Student: This site on a helix-turn-helix transcriptional regulator from a Candidatus Bathyarchaeota archaeon is crowded with lysines and arginines, with tyrosines among them. How does a minibinder accommodate so much positive charge alongside aromatic rings?

The target sequence is: MEENLKKEIVQHITKNLLDIQILRIINKQPTWGYQIKKQIEAMSGLKIRHGALYPLLQKLENKGLITSQKQQQGKRTRKMYTLTEKEKNT

The starting binder is: SGRVYMEYLAESEEDADKVEEYLKKNAVLSIDDEGVYQVFLLVVKDELVIVDMYLSDEGTVVEIDSDDSEAGLIAAKILRKQGKLKLLYEQIN

The predicted pose of the binder on its target:
């Protein structure tokens, strides 16, 4: 019972702090989306589906906090994320 | 049965393409965002299975997620028949 509650609390905290953790990761260096996933999973001990992470990255980009550059590899594309100049100065 | 989450690495981009072709033909919904990531919704044994496809540093990853572990495992077997997939991670609850 306590383990289930502890797991639920960790998941809740992770969701509420996720935007901040994403920004801290990208602030250190330009970072690919899958690398962001792996770093958050390492920090939290929880697996995050890529399709759940990507909308959060889109939200931060739409808010102007991060920007991305596309790299095509064959038929597929990935994005490298960097902080915008607004976020770097604040 | 419980929840299942699996990550597979396609052994080549050709294998990834074969898996994608199957998913595009057989998923009840598919979303493709500029080729950056794809989400497919399969129905297996009347249960929902979510499949994500995206690039990693090592190639294309195929993630399988279902609230019904039997359906998810069947989906994994189906996709592995389409293309060579190496298991990276599996969690069954």
């Amino acid at each position: 019972m306590e383990e289930n509650l502890k797991k639920e609390i960790v998941q809740h905290i992770t969701k509420n702090l996720l935007d901040i953790q994403i920004l801290r990761i990208i602030n250190k260096q330009p970072t690919w989306g899958y690398q962001i996933k792996k770093q958050i999973e390492a920090m939290s001990g929880l697996k995050i589906r890529h399709g759940a992470l990507y909308p959060l990255l889109q939200k931060l980009e739409n808010k102007g906090l991060i920007t991305s550059q596309k790299q095509q590899q064959g038929k597929r594309t990935r994005k490298m994320y960097t902080l915008t100049e607004k976020e770097k100065n604040t | 049965s419980g929840r299942v989450y699996m990550e597979y690495l396609a052994e080549s981009e050709e294998d990834a393409d074969k898996v994608e072709e199957y998913l595009k033909k057989n998923a009840v919904l598919s979303i493709d965002d500029e080729g950056v990531y794809q989400v497919f919704l399969l129905v297996v044994k009347d249960e929902l299975v979510i499949v994500d496809m995206y690039l990693s540093d090592e190639g294309t990853v195929v993630e399988i997620d279902s609230d019904d572990s039997e359906a998810g495992l069947i989906a994994a077997k189906i996709l592995r028949k389409q293309g060579k997939l190496k298991l990276l991670y599996e969690q069954i609850n």

Tutor: Those basic side chains offer both charged tips for salt bridges and hydrocarbon stems for packing, so each binder position poses a choice. All structures and binding effects here are computed estimates, which experiments would have to confirm. We compare each variant with the template, the best design so far.

Student: Do D33->L, E34->D and D57->L together give the target a stronger partner than the starting template?

Tutor: No, a weaker one is predicted. In the template, binder D33 lies against target Y54, binder E34 pairs with target K70, and binder D57 engages target Q35 and R78. Removing acids and shortening another may cost attraction, but the variant cannot be placed reliably, and no single mutation can be blamed.

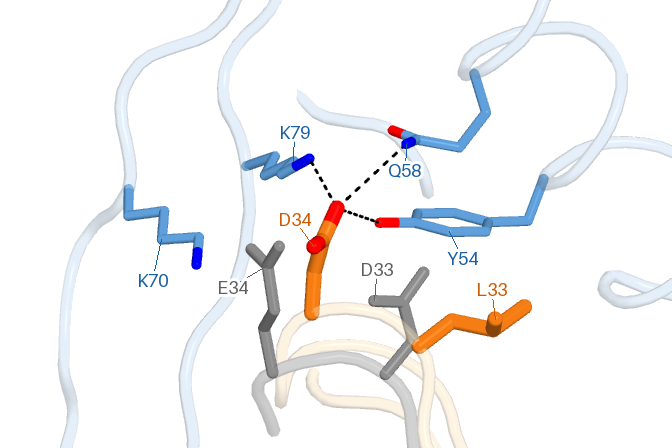
E34->D and D33->L near target Y54, Q58, K70 and K79, with old side chains gray, new ones orange and target residues blue. In every panel, a dashed line is a polar contact in that particular model; the discussion ignores those that don't recur across predictions.

Student: Would Q38->E compromise the binder's hold?

Tutor: Unlikely; the predicted hold stays about the same. Both side chains only graze target R76 from the binder's third strand, so the added charge apparently contributes little.

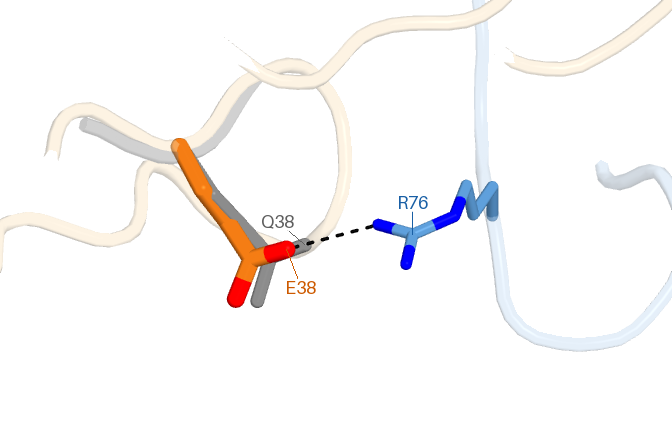
Q38->E beside target R76.

Student: Does the G35->E variant outperform the template?

Tutor: No, its computed binding is on par. This loop residue hydrogen-bonds to target T77 backbone to backbone, which glutamate does as well as glycine.

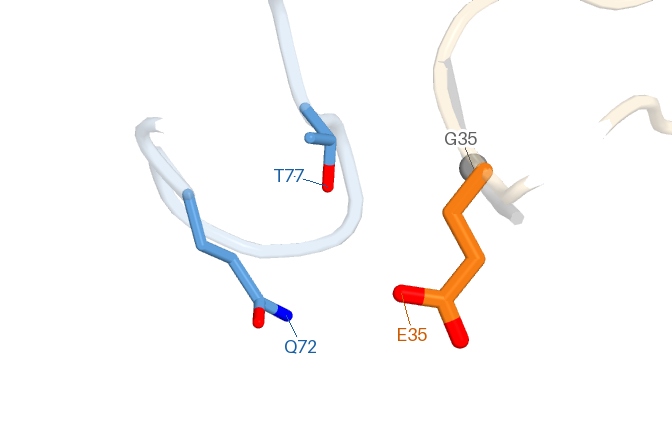
G35->E with target Q72 and T77.

Student: Can I make D52->F without losing binding?

Tutor: No, binding is predicted to drop. Binder D52, in the fourth strand, rests against target R49, forms a salt bridge with it and hydrogen-bonds to the target's G51 backbone. Phenylalanine's ring can supply neither polar interaction, a plausible cause, though the variant has no dependable modelled pose.

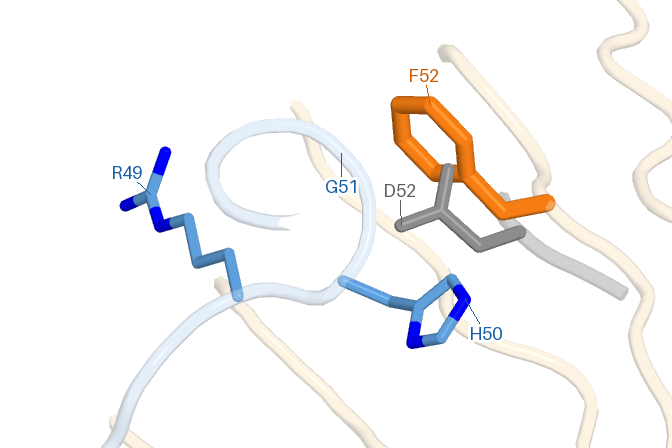
D52->F with target R49, H50 and G51.

Student: Does E20->D make a stronger partner?

Tutor: No, an equivalent one in the predictions. The shorter acid on the first helix gives up its salt bridge to target R76. Binder D17 loses its bridge to target K75 and binder D52 its bond to target G51, while binder T60 gains a hydrogen bond to that arginine, perhaps compensating.

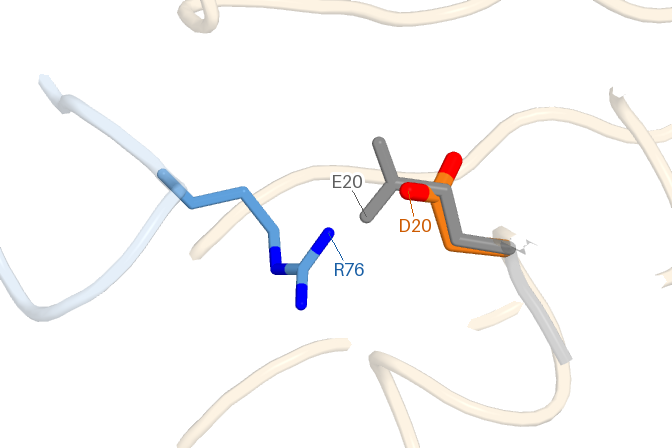
E20->D beside target R76.

Student: Would D33->K, I50->Y and S56->N together compromise the hold?

Tutor: Unlikely; the hold is expected to tighten, and this becomes the template. Binder Y50 packs against target R49, which isoleucine hardly reached. Binder K33 largely leaves target Y54, and binder N56 stays against target Y34. Elsewhere, binder R3, E7 and E20 gain polar contacts, although E7 loses its bridge to target K47 and binder D52 its packing on target R49. A ring along an arginine is often favorable, but this variant cannot apportion the credit.

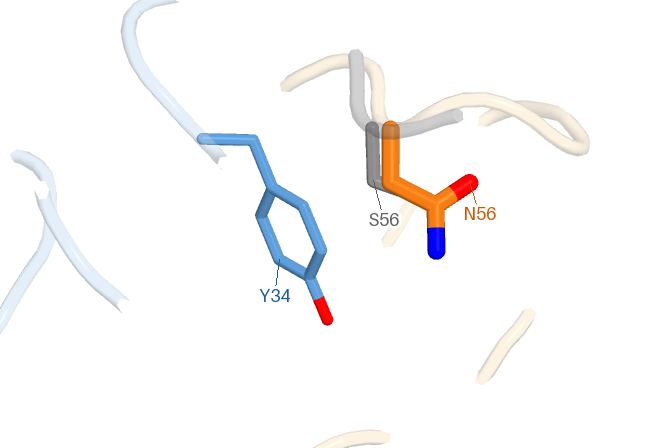
S56->N beside target Y34.

Student: Does K33->Y outperform this template?

Tutor: No, it is predicted to underperform. The tyrosine, in the second strand, packs against target Y54, where lysine only brushes it. The contacts do not explain the loss, and added packing evidently guarantees nothing.

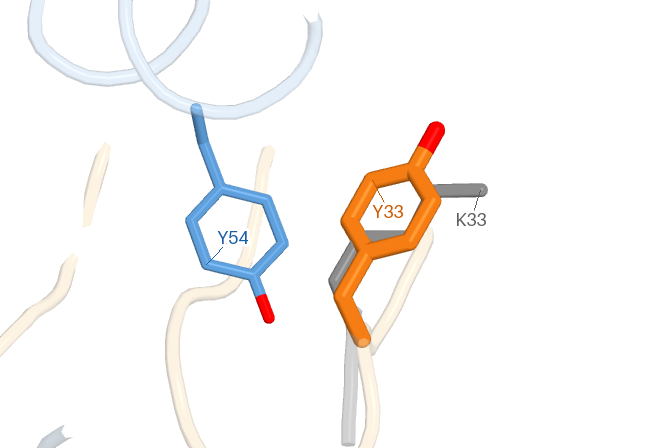
K33->Y beside target Y54.

Student: Can I make D17->L without losing binding?

Tutor: Yes, predicted binding holds steady. The helix gives up a salt bridge to target K75, which leucine scarcely touches. That bridge seems dispensable, perhaps because water competes well for such charges.

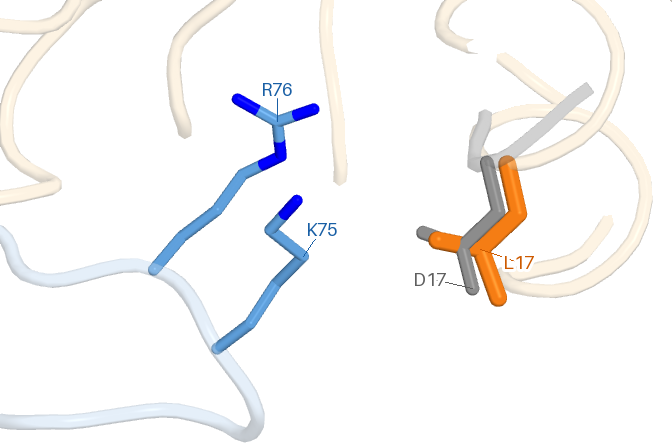
D17->L with target K75 and R76.

Student: Does V36->L give the target a stronger partner?

Tutor: Yes, a stronger one is predicted, so it is carried forward. Valine in the third strand packs against target Y54, T77 and K79. Leucine keeps these, reaches target R78 and adds a backbone hydrogen bond to T77. Its longer hydrophobic side chain probably fits this patch better, even though binder E34 loses a salt bridge to target K79.

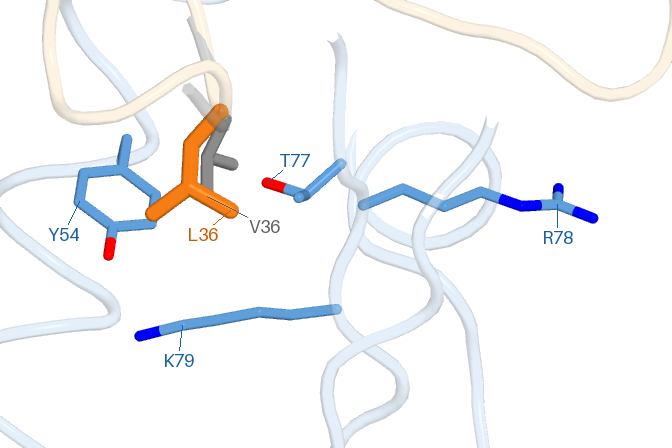
V36->L among target Y54, T77, R78 and K79.

Student: Would Y89->D compromise the hold?

Tutor: Unlikely; the modelled hold tightens, making this the new template. Tyrosine in the sixth strand simply lies against target K47. Aspartate keeps that contact and forms salt bridges with target K38 and K47, which apparently outweigh the nearby like charge of target E41. Binder Q91 also gains hydrogen bonds to the target backbone at G45 and K47, and binder E7 settles against target Y34.

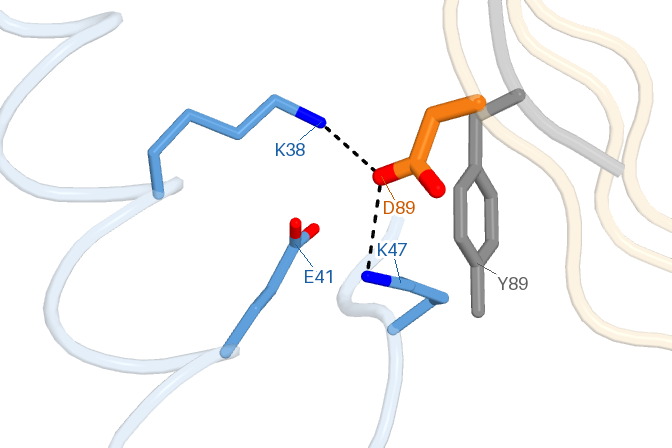
Y89->D with target K38, E41 and K47.

Student: Does D67->L outperform the template?

Tutor: No, the computed performance is on par. Neither residue in this binder loop keeps any lasting contact with the target.

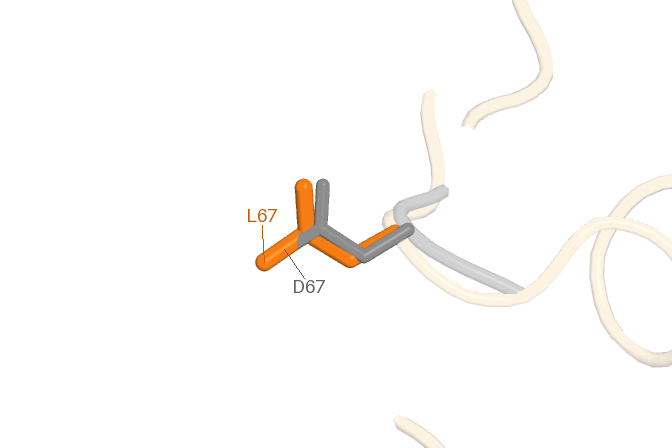
D67->L, with no target residue close enough to be drawn.

Student: Can I make V61->I without losing binding?

Tutor: Yes, binding is expected to hold steady. This fifth-strand position makes no persistent target contact, with or without the extra carbon.

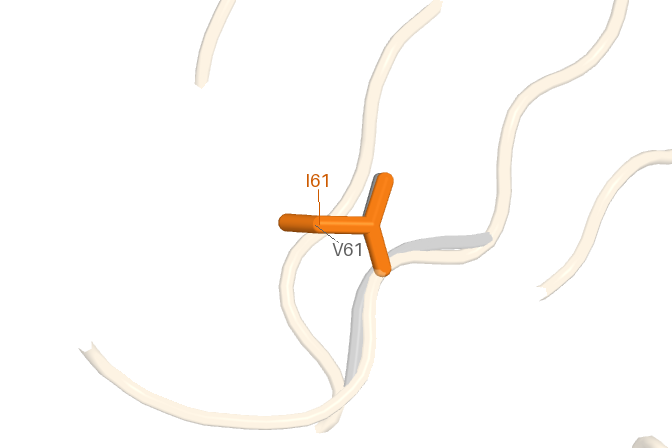
V61->I, with no target residue near enough to show.

Student: Does G35->S make a stronger partner?

Tutor: No, an equivalent one is predicted. Serine preserves the main-chain hydrogen bond to target T77, as glutamate does, so the side chain seems to matter little.

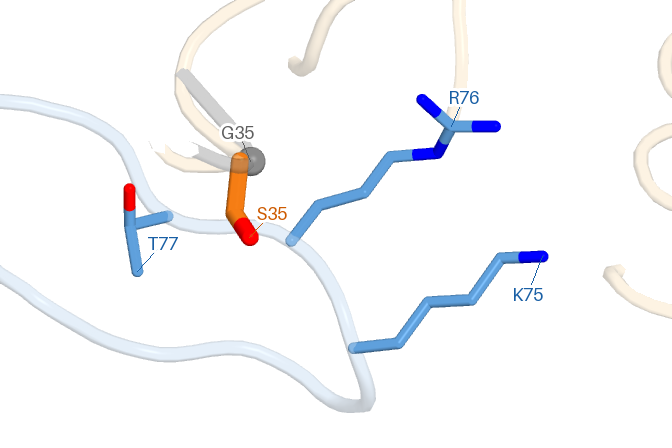
G35->S with target K75, R76 and T77.

Student: Would D57->E compromise the hold?

Tutor: Unlikely; it stays much the same in the predictions. The longer loop acid trades a salt bridge with target R78 for a hydrogen bond to target Q35, apparently an even exchange.

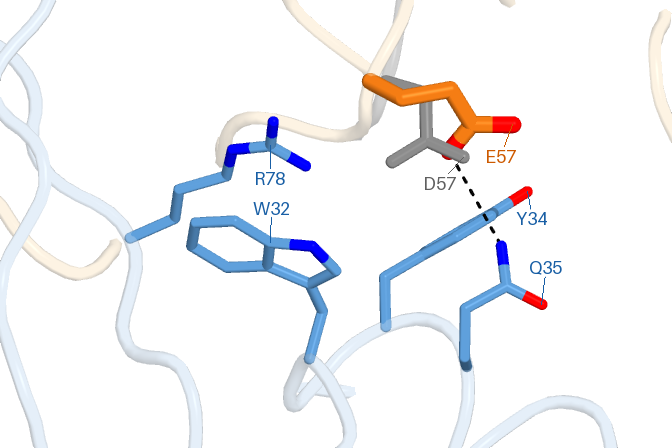
D57->E with target W32, Y34, Q35 and R78.

Student: Does the variant with K24->E, Q38->E and D89->Y outperform the template?

Tutor: No, its predicted binding is far worse. Binder position 24 stays off the target, and binder E38 turns a hydrogen bond with target R76 into a salt bridge. Binder Y89, however, loses the bridges to target K38 and K47 and all steady contact, while binder E7, D52 and Q91 also lose contacts. Since Y89->D helps by itself, its reversal is the likeliest cause, though the other mutations may contribute.

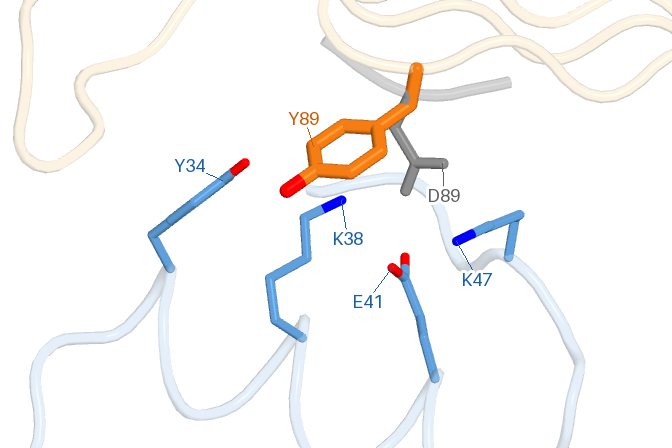
D89->Y with target Y34, K38, E41 and K47.

Student: Can I make L55->F without losing binding?

Tutor: No, computed binding drops steeply. Leucine in the fourth strand nestles against target Q73, R76, T77 and R78, whereas phenylalanine packs only against target K75 and R76. Binder Q38, M53 and T60 all lose contacts with R76, although binder L36 gains packing on target T77. The rigid ring probably fits poorly and unsettles its neighbors.

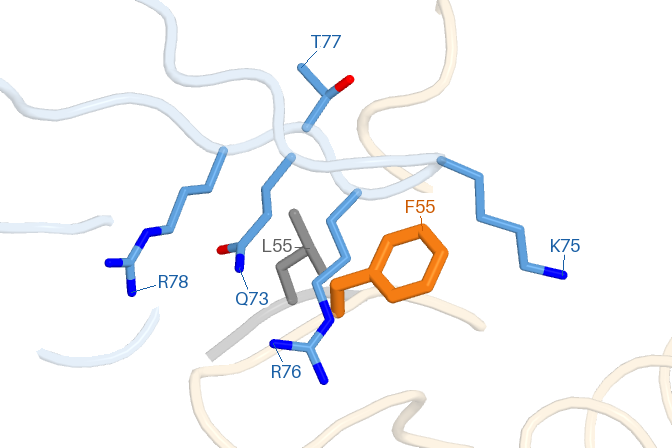
L55->F among target Q73, K75, R76, T77 and R78.

Student: Does Y50->I give the target a stronger partner?

Tutor: No, a weaker one is predicted. Isoleucine still touches target R49, but binder D52 no longer packs against that arginine. The tyrosine ring may hold it in a better position. This isolates a benefit of Y50 in the current template, suggesting it helps in the earlier triple mutation too.

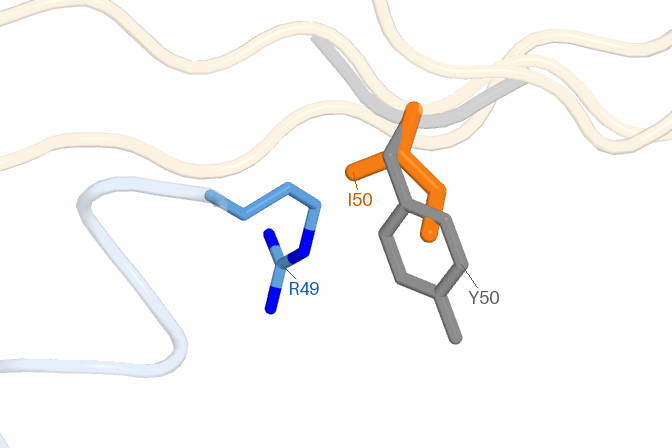
Y50->I beside target R49.

Student: Would G35->E, Q38->E and F40->R together compromise the hold?

Tutor: Unlikely; the modelled hold is about unchanged. Binder E35 keeps the backbone bond to target T77, and binder position 40 has no steady target contact either way. Binder E38 and E13 gain salt bridges to target R76, while binder M53 loses its packing there, for no apparent net benefit.

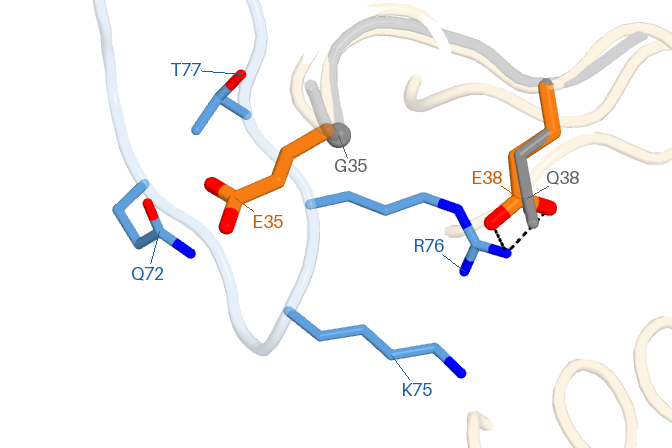
G35->E and Q38->E with target Q72, K75, R76 and T77.

Student: Does combining G35->E, Q38->E and L87->F outperform the template?

Tutor: No, predicted binding is on par. The backbone bond to target T77 persists, binder E38 again replaces a hydrogen bond to target R76 with a salt bridge, and binder position 87 stays out of contact. Glutamine seems to serve that arginine about as well as an acid.

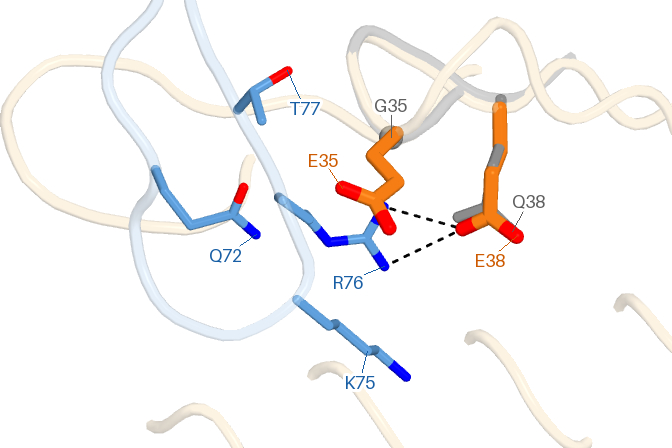
G35->E and Q38->E near target Q72, K75, R76 and T77.

Student: Which design is best overall?

Tutor: The template carrying D33->K, V36->L, I50->Y, S56->N and Y89->D. It is predicted to bind far better than the start, with a confidently modelled interface.

Its sequence is: SGRVYMEYLAESEEDADKVEEYLKKNAVLSIDKEGLYQVFLLVVKDELVYVDMYLNDEGTVVEIDSDDSEAGLIAAKILRKQGKLKLLDEQIN

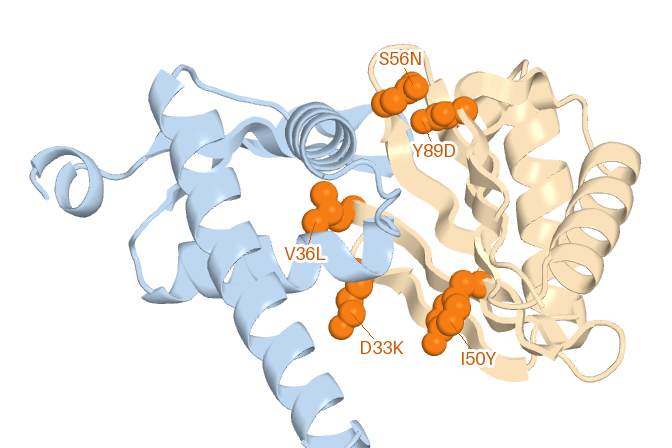
The whole final complex, with the target pale blue, the binder pale orange and side chains that differ from the start as orange spheres.

Student: So what does this target want from a binder?

Tutor: The predictions favor well-placed acids and closely fitted packing, mostly presented by the binder's strands. They favor aspartate at binder 89, between target K38 and K47, and aspartate at 52 with tyrosine at 50, around target R49. Leucine suits binder 36, against target Y54, R78 and K79, and binder 55, against target Q73 and R76 to R78. Binder E7 and E63 also pair with target K37, binder Y37 and Y54 add aromatic packing, and binder 35 bonds to target T77 through its backbone, though these contacts' importance is untested.

The predictions disfavor the aromatic residues tried at binder 33, 52, 55 and 89, and isoleucine at 50. Extra acid facing target R76 brings no computed gain, nor do the mutations away from the interface. Even on this very basic surface, what the predictions favor is charge and shape matched position by position.